Q: How does a binder cover a patch of greasy side chains when charged groups and backbone atoms that want polar partners lie among them? That is the problem at this largely β-strand site on a nuclear transport factor 2 family protein from Elizabethkingia.

The target is: MLDLLLHDDLLFIIPTGEVITKEQDLKNYKDRIIEIEELIPETESLNIIEDTAVITLTIVLKGKFRGNSFETQYRYIRFWKSIENELKVIGGSCIPSIALTE

The starting minibinder is: EEEEEEEEDEEDAEEYRRALRRLQRRLREAGGDWKVIEKNFIEAMRLFTEARRRRNRRAQRILQQYLQKLEQKLFIHQ

Co-folded model of the target and the binder:
Amino acid sequence: MLDLLLHDDLLFIIPTGEVITKEQDLKNYKDRIIEIEELIPETESLNIIEDTAVITLTIVLKGKFRGNSFETQYRYIRFWKSIENELKVIGGSCIPSIALTE
Amino acid sequence: EEEEEEEEDEEDAEEYRRALRRLQRRLREAGGDWKVIEKNFIEAMRLFTEARRRRNRRAQRILQQYLQKLEQKLFIHQ
């Protein structure tokens, strides 16, 4: 499923500051040791530029890491491109963020 | 006379609401199949671009909200 939505040549920057490829992104996803209990996305902004959607969103991720509960918030930007009637993620970045709940 | 960027241009936005209702119906009839989500996303992108060229801010907002909803569905399927 996930690999069908990712462009083969995508580049992504993860919270560590590393630039990763599609292959690395899929491997990291498969190797995760985090038990995800709740994922709450909230889209912030969306712009359309020709065949590309530029989207920012915030997610709240709740789960357990080795039995210890955690809750963290990430802020994403992602670029979705329409290519031959298929929609592909061609790049993006993810940073940790402090919730602006107040 | 300055043409105001009114948030509510009911007649112009209604055209886009009808198009959106067709997309939503197609997705419901397909049982939420992700390939139809993908197709609707691409089509809504084209509608958004048209609404922007026509300076219909109400339609832009409606389509933006639909695109955001579809992206969330695609994100969760990742």

A: The binder meets the site mainly with its second and third helices. All structures and binding changes here are computed predictions, unconfirmed by measurement. Each step makes replacements in the binder, starting from the running best, and is judged against that design.

Q: What happens with Ile42Glu and Gln78Trp?

A: The modelled interface deteriorates, so the start remains the running best. In helix 2, Glu42 keeps isoleucine's neighbours and adds hydrogen bonds to target Ser82 and the Glu86 backbone. At the binder's tail, Trp78 reaches target Phe12 but gives up glutamine's contact with target Leu2 and hydrogen bonds to Tyr29 and Arg78. Those losses may outweigh the gains.

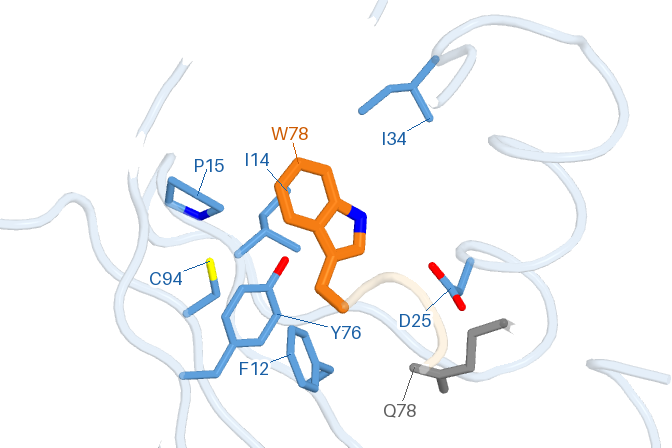
Gln78Trp, with the old side chain gray, the new one orange, and target residues including Phe12, Ile14 and Tyr76 blue. The close-ups each come from a single predicted structure, whose polar contacts are dashed; the description keeps to bonds found in a majority of the models.

Q: And Ile42Thr with Leu67Ala?

A: The modelled interface deteriorates sharply. Ile42 had rested against target Asn85 and Glu86, and Leu67, in helix 3, against target Leu46 and Ile48. The variant cannot be placed reliably, so its contacts are unknown, but both smaller side chains offer less hydrophobic surface to bury.

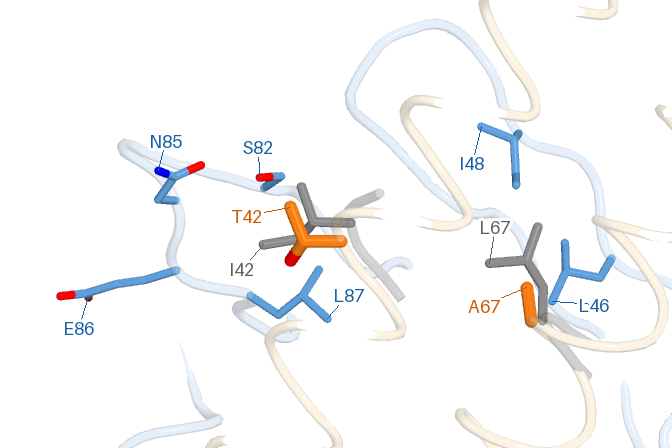
Ile42Thr and Leu67Ala, with target Leu46, Ile48, Asn85 and Glu86.

Q: What about Thr49Ile and Leu67Phe?

A: With this pair the modelled interface deteriorates. Ile49 settles against target Ile48, which threonine only grazed, but Phe67 loses that residue and keeps just target Leu46. Binder Gln64 also loses its hydrogen bond to the target's Leu46 backbone. The rigid ring may fit less well than leucine and shift its neighbours.

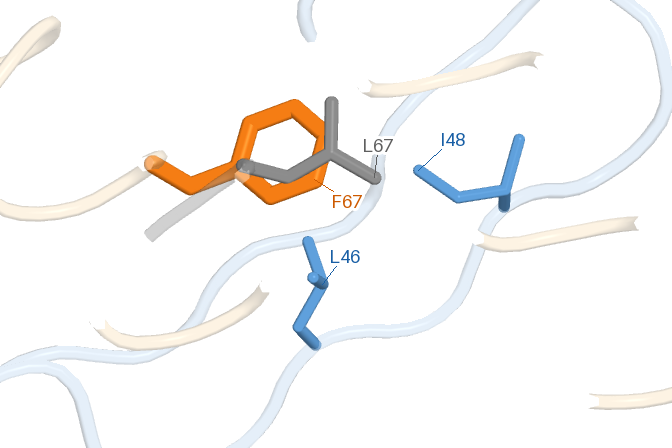
Leu67Phe beside target Leu46 and Ile48.

Q: How do Phe41Leu and Leu67Glu fare?

A: There is a large deterioration in the modelled interface, with no dependable arrangement of the chains. Phe41, in helix 2, had covered target Ala53 and Leu87. Leucine offers less surface there, while Glu67 would bring a charge beside target Leu46 and Ile48. Either could be costly.

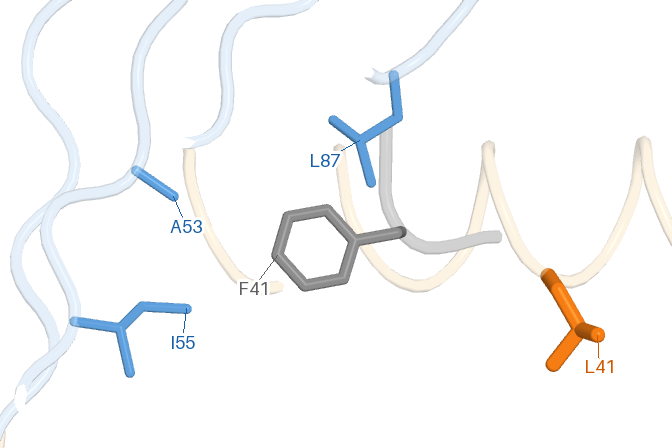
Phe41Leu overlaid on the earlier pose, with target Ala53, Ile55 and Leu87.

Q: What do Glu71Asp and Phe75Met do?

A: The modelled interface improves, and this becomes the running best. In helix 3, the shorter Asp71 retains the salt bridge to target Arg78, the hydrogen bond to Trp80 and the contact with Ile55. Met75 keeps phenylalanine's contacts with target Ile59 and Arg78 but drops Leu39 and Tyr76. Binder Phe41 now reaches target Trp80, and binder Ile42 reaches target Leu87, although the tail loses its hydrogen bond to target Arg78. Slimmer side chains may let the helices seat better, but neither replacement can take sole credit.

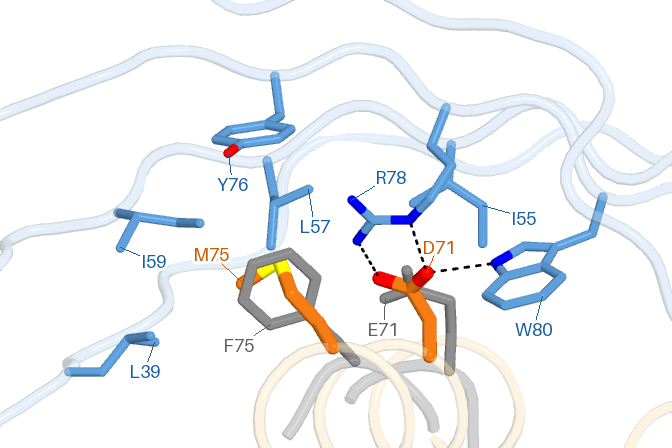
Glu71Asp and Phe75Met, with target Ile55, Ile59, Arg78 and Trp80.

Q: From there, what of Leu67Tyr and Gln68Ser?

A: The modelled interface deteriorates severely. Both original residues lay against target Leu46, with Gln68 also meeting target Thr43. No trustworthy placement emerges for the variant; plausibly tyrosine is too bulky or polar for the patch, or serine too short to cover it.

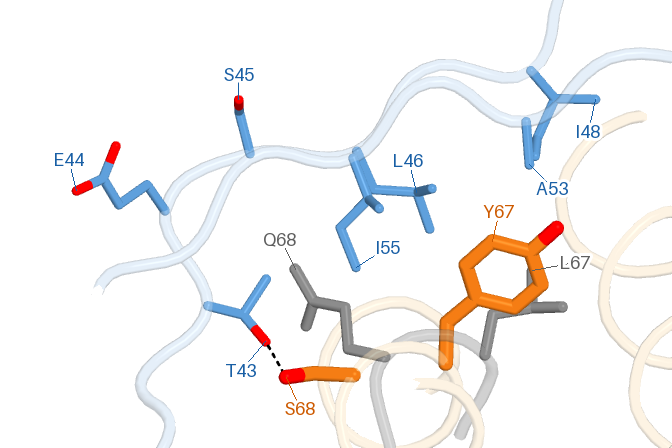
Leu67Tyr and Gln68Ser, with target Thr43, Leu46 and Ile48.

Q: And Gln64Phe with His77Pro?

A: Here the modelled interface deteriorates. Phe64 lies along target Ser45 and Leu46 but cannot make glutamine's hydrogen bond to the Leu46 backbone. Pro77 touches target Leu2, where histidine had no consistent partner. Proline lacks a backbone NH, however, and may disturb the end of helix 3.

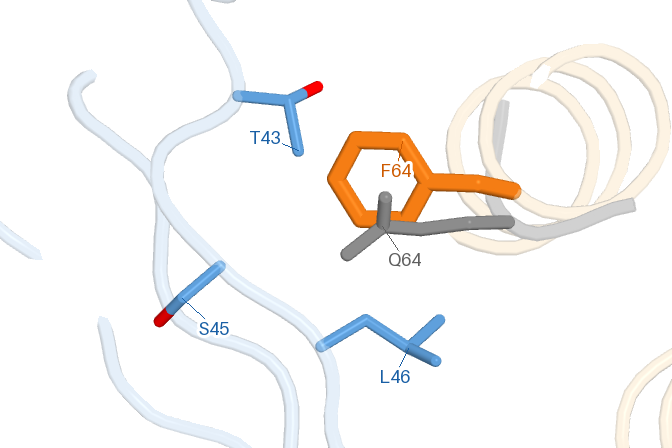
Gln64Phe near target Thr43, Ser45 and Leu46.

Q: What follows from Gln68Val and Gln72Ile?

A: The modelled interface improves, and both join the running best. Val68 trades target Thr43 and Leu46 for Glu44 and Leu57. Ile72 keeps glutamine's contact with target Pro41 and adds Leu39 and Leu57. Branched hydrocarbons probably suit this nonpolar stretch better than amides do. Binder Phe41 also gains target Ile55, and binder Phe48 gains target Leu46, while binder Gln64 loses its hydrogen bond to the target backbone.

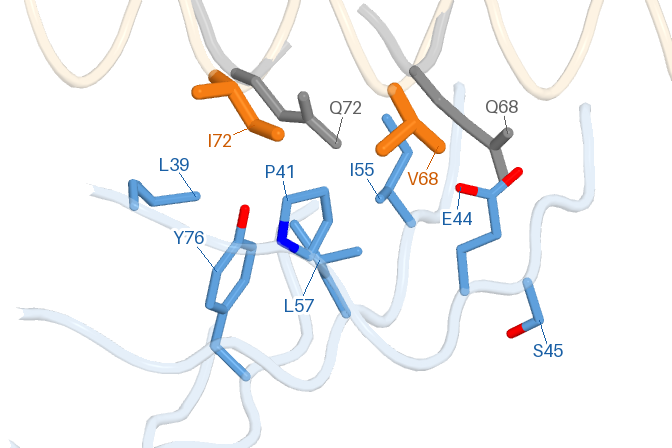
Gln68Val and Gln72Ile, with target Leu39, Pro41, Glu44 and Leu57.

Q: How about Glu38Ala and Gln64Arg?

A: The modelled interface is essentially unchanged, so neither is kept. Ala38, in helix 2, still touches target Leu87 but loses the hydrogen bond to its backbone and the contact with target Glu86. Gln64, which by now hydrogen-bonds to target Glu44, gives way to an arginine bonded to the target's Leu46 backbone. The effects may be small, or they may cancel.

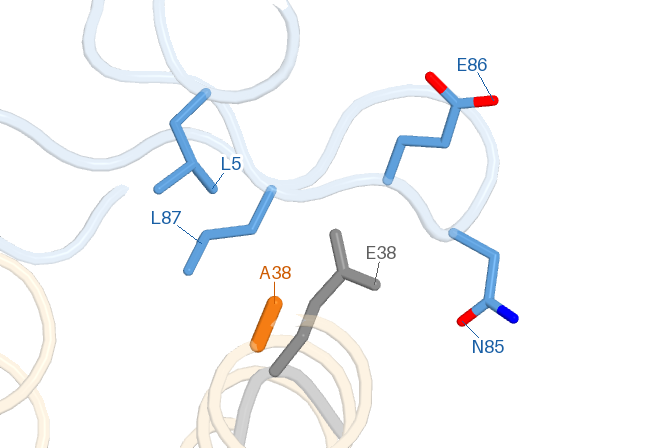
Glu38Ala near target Leu5, Asn85, Glu86 and Leu87.

Q: What comes of Thr49Tyr and Gln64His?

A: This step makes the modelled interface deteriorate. Tyr49 only skims target Ile48, as threonine did, and brushes Glu50, so its ring adds little packing. His64 stays against target Glu44, Ser45 and Leu46 without glutamine's hydrogen bond, while the binder's tail gains contacts. These changes do not clearly explain the result.

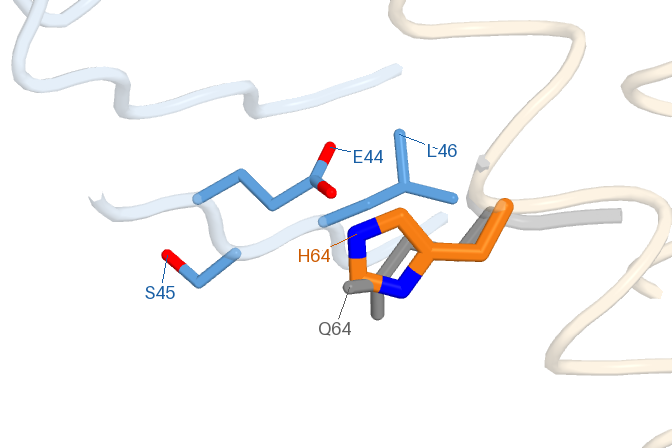
Gln64His beside target Glu44, Ser45 and Leu46.

Q: And Asp71Ala with Leu74Ile?

A: The modelled interface deteriorates. Ala71 touches target Ile55 and Trp80 but forfeits aspartate's salt bridge to Arg78 and its hydrogen bonds to Tyr76 and Trp80. Ile74 keeps target Trp80 and loses Leu5. Leaving those polar target groups without their partner is a likely cost, though the second replacement may contribute.

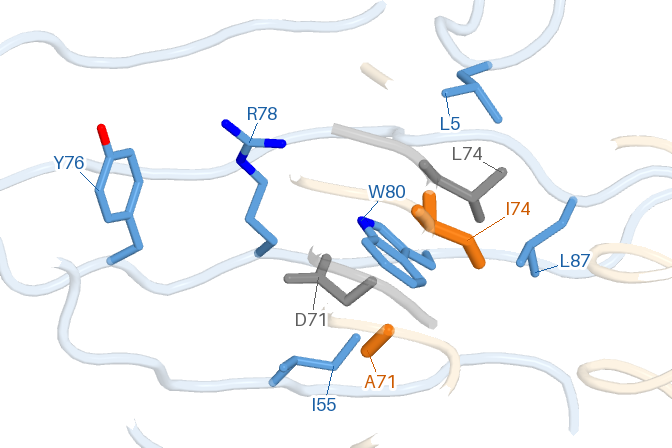
Asp71Ala and Leu74Ile, with target Leu5, Tyr76, Arg78 and Trp80.

Q: What is the effect of Arg52Met and Gln65Lys?

A: The modelled interface holds about level, and the running best stands. In helix 2, Met52 exchanges arginine's hydrogen bond to the target's Ile48 backbone for packing against the same residue, perhaps an even trade. Binder position 65 hardly reaches target Glu44 with either side chain.

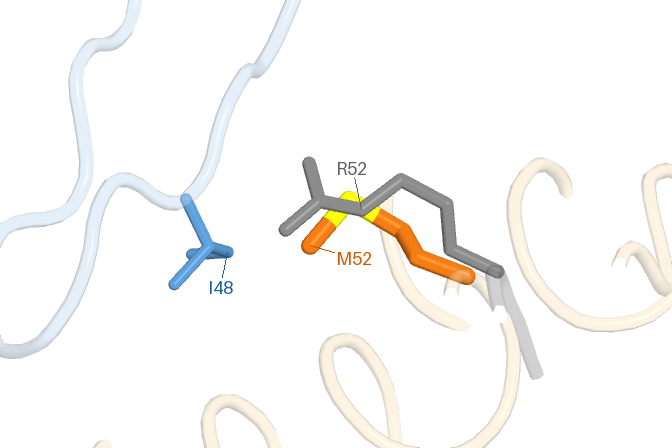
Arg52Met beside target Ile48.

Q: What about Glu38Phe and Phe48Lys?

A: Together they make the modelled interface deteriorate. Phe38 meets target Leu5 and Leu87 but loses the hydrogen bond to the latter's backbone. Lys48 keeps phenylalanine's neighbours, target Leu46 and Ile48, and bonds to the Leu46 backbone. Binder Phe41, Ile42 and Arg52 all lose interactions, which suggests that helix 2 sits less well.

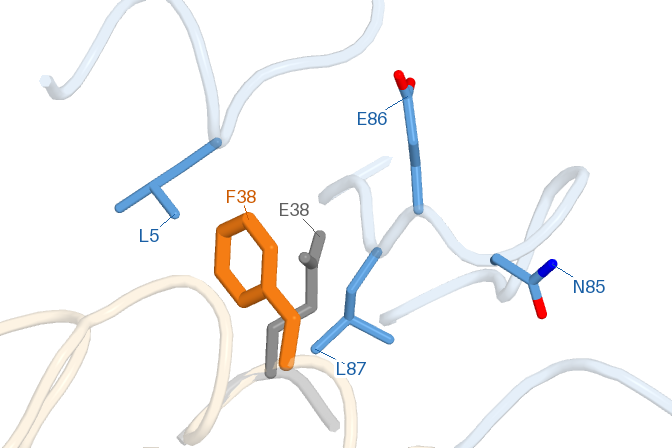
Glu38Phe among target Leu5, Asn85, Glu86 and Leu87.

Q: How do Phe48Arg and Gln64Met compare?

A: They leave the modelled interface much the same and are not carried forward. Arg48 still lies against target Leu46 and Ile48, presumably using its hydrocarbon stem. Met64 preserves glutamine's contacts with target Glu44, Ser45 and Leu46 without the hydrogen bond. That bond therefore seems dispensable, and its loss alone is a poor explanation for the phenylalanine and histidine results at this position.

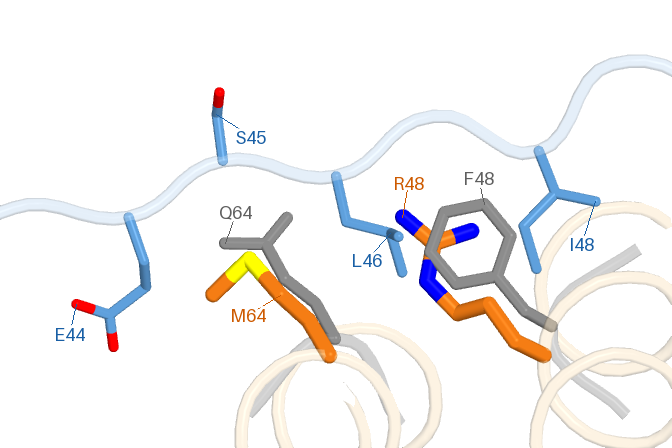
Gln64Met and Phe48Arg, with target Glu44, Ser45, Leu46 and Ile48.

Q: And Phe41Leu with His77Leu?

A: The modelled interface deteriorates greatly, leaving the binder's position uncertain. In the running best, Phe41 spans target Ala53, Ile55, Trp80 and Leu87, whereas His77 touches only target Met1. Both steps containing Phe41Leu fare very badly, which points to the ring's importance, although neither isolates it.

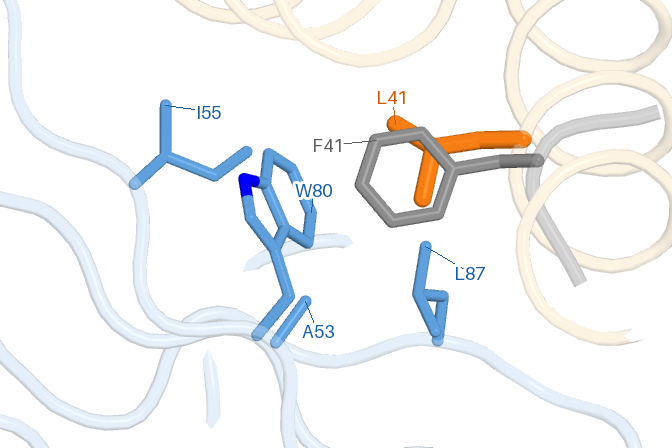
Phe41Leu among target Ala53, Ile55, Trp80 and Leu87.

Q: What happens with Glu38Tyr and Asp71Phe?

A: The modelled interface deteriorates steeply, and the new contacts cannot be read with confidence. Glu38 had bonded to the target's Leu87 backbone, and Asp71 to target Tyr76, Arg78 and Trp80. Large rings cannot reproduce carboxylate chemistry and may also crowd these sites.

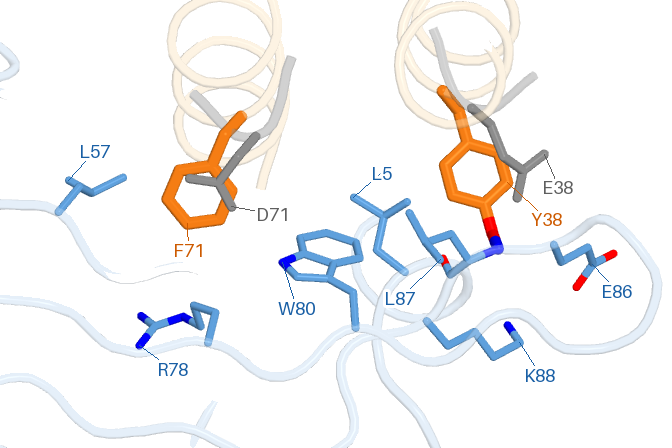
Asp71Phe and Glu38Tyr, with target Arg78, Trp80, Glu86 and Leu87.

Q: Which design comes out best overall?

A: The one carrying Gln68Val, Glu71Asp, Gln72Ile and Phe75Met. Its modelled interface improves greatly on the start and is predicted with confidence.

Its sequence is: EEEEEEEEDEEDAEEYRRALRRLQRRLREAGGDWKVIEKNFIEAMRLFTEARRRRNRRAQRILQQYLVKLDIKLMIHQ

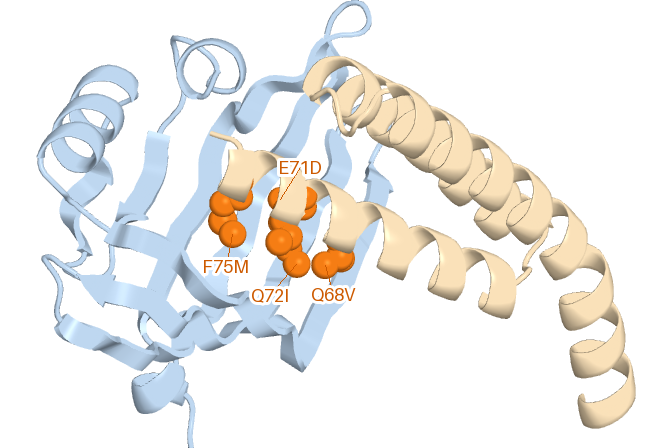
The final complex, with the target pale blue, the binder pale orange, and Gln68Val, Glu71Asp, Gln72Ile and Phe75Met as orange spheres.

Q: So what does this target want from a binder?

A: The predictions favor well-fitted hydrophobic packing around an acidic anchor, though paired replacements make each preference an inference. On helix 3, that means Asp71 facing target Tyr76, Arg78 and Trp80, with flexible Met75 alongside and Leu74 against target Leu5 and Trp80. They favor branched nonpolar residues at binder positions 68 and 72, around target Leu57, and leucine at 67, against target Leu46. On helix 2, they favor Phe41 over target Ala53, Ile55, Trp80 and Leu87.

Binder positions 48, 52, 64 and 65 appear to tolerate some long, flexible alternatives. The predictions argue against shrinking Phe41, exchanging Leu67 for something tiny, charged or aromatic, removing the acid at 71, or placing aromatic rings at 38 and 64.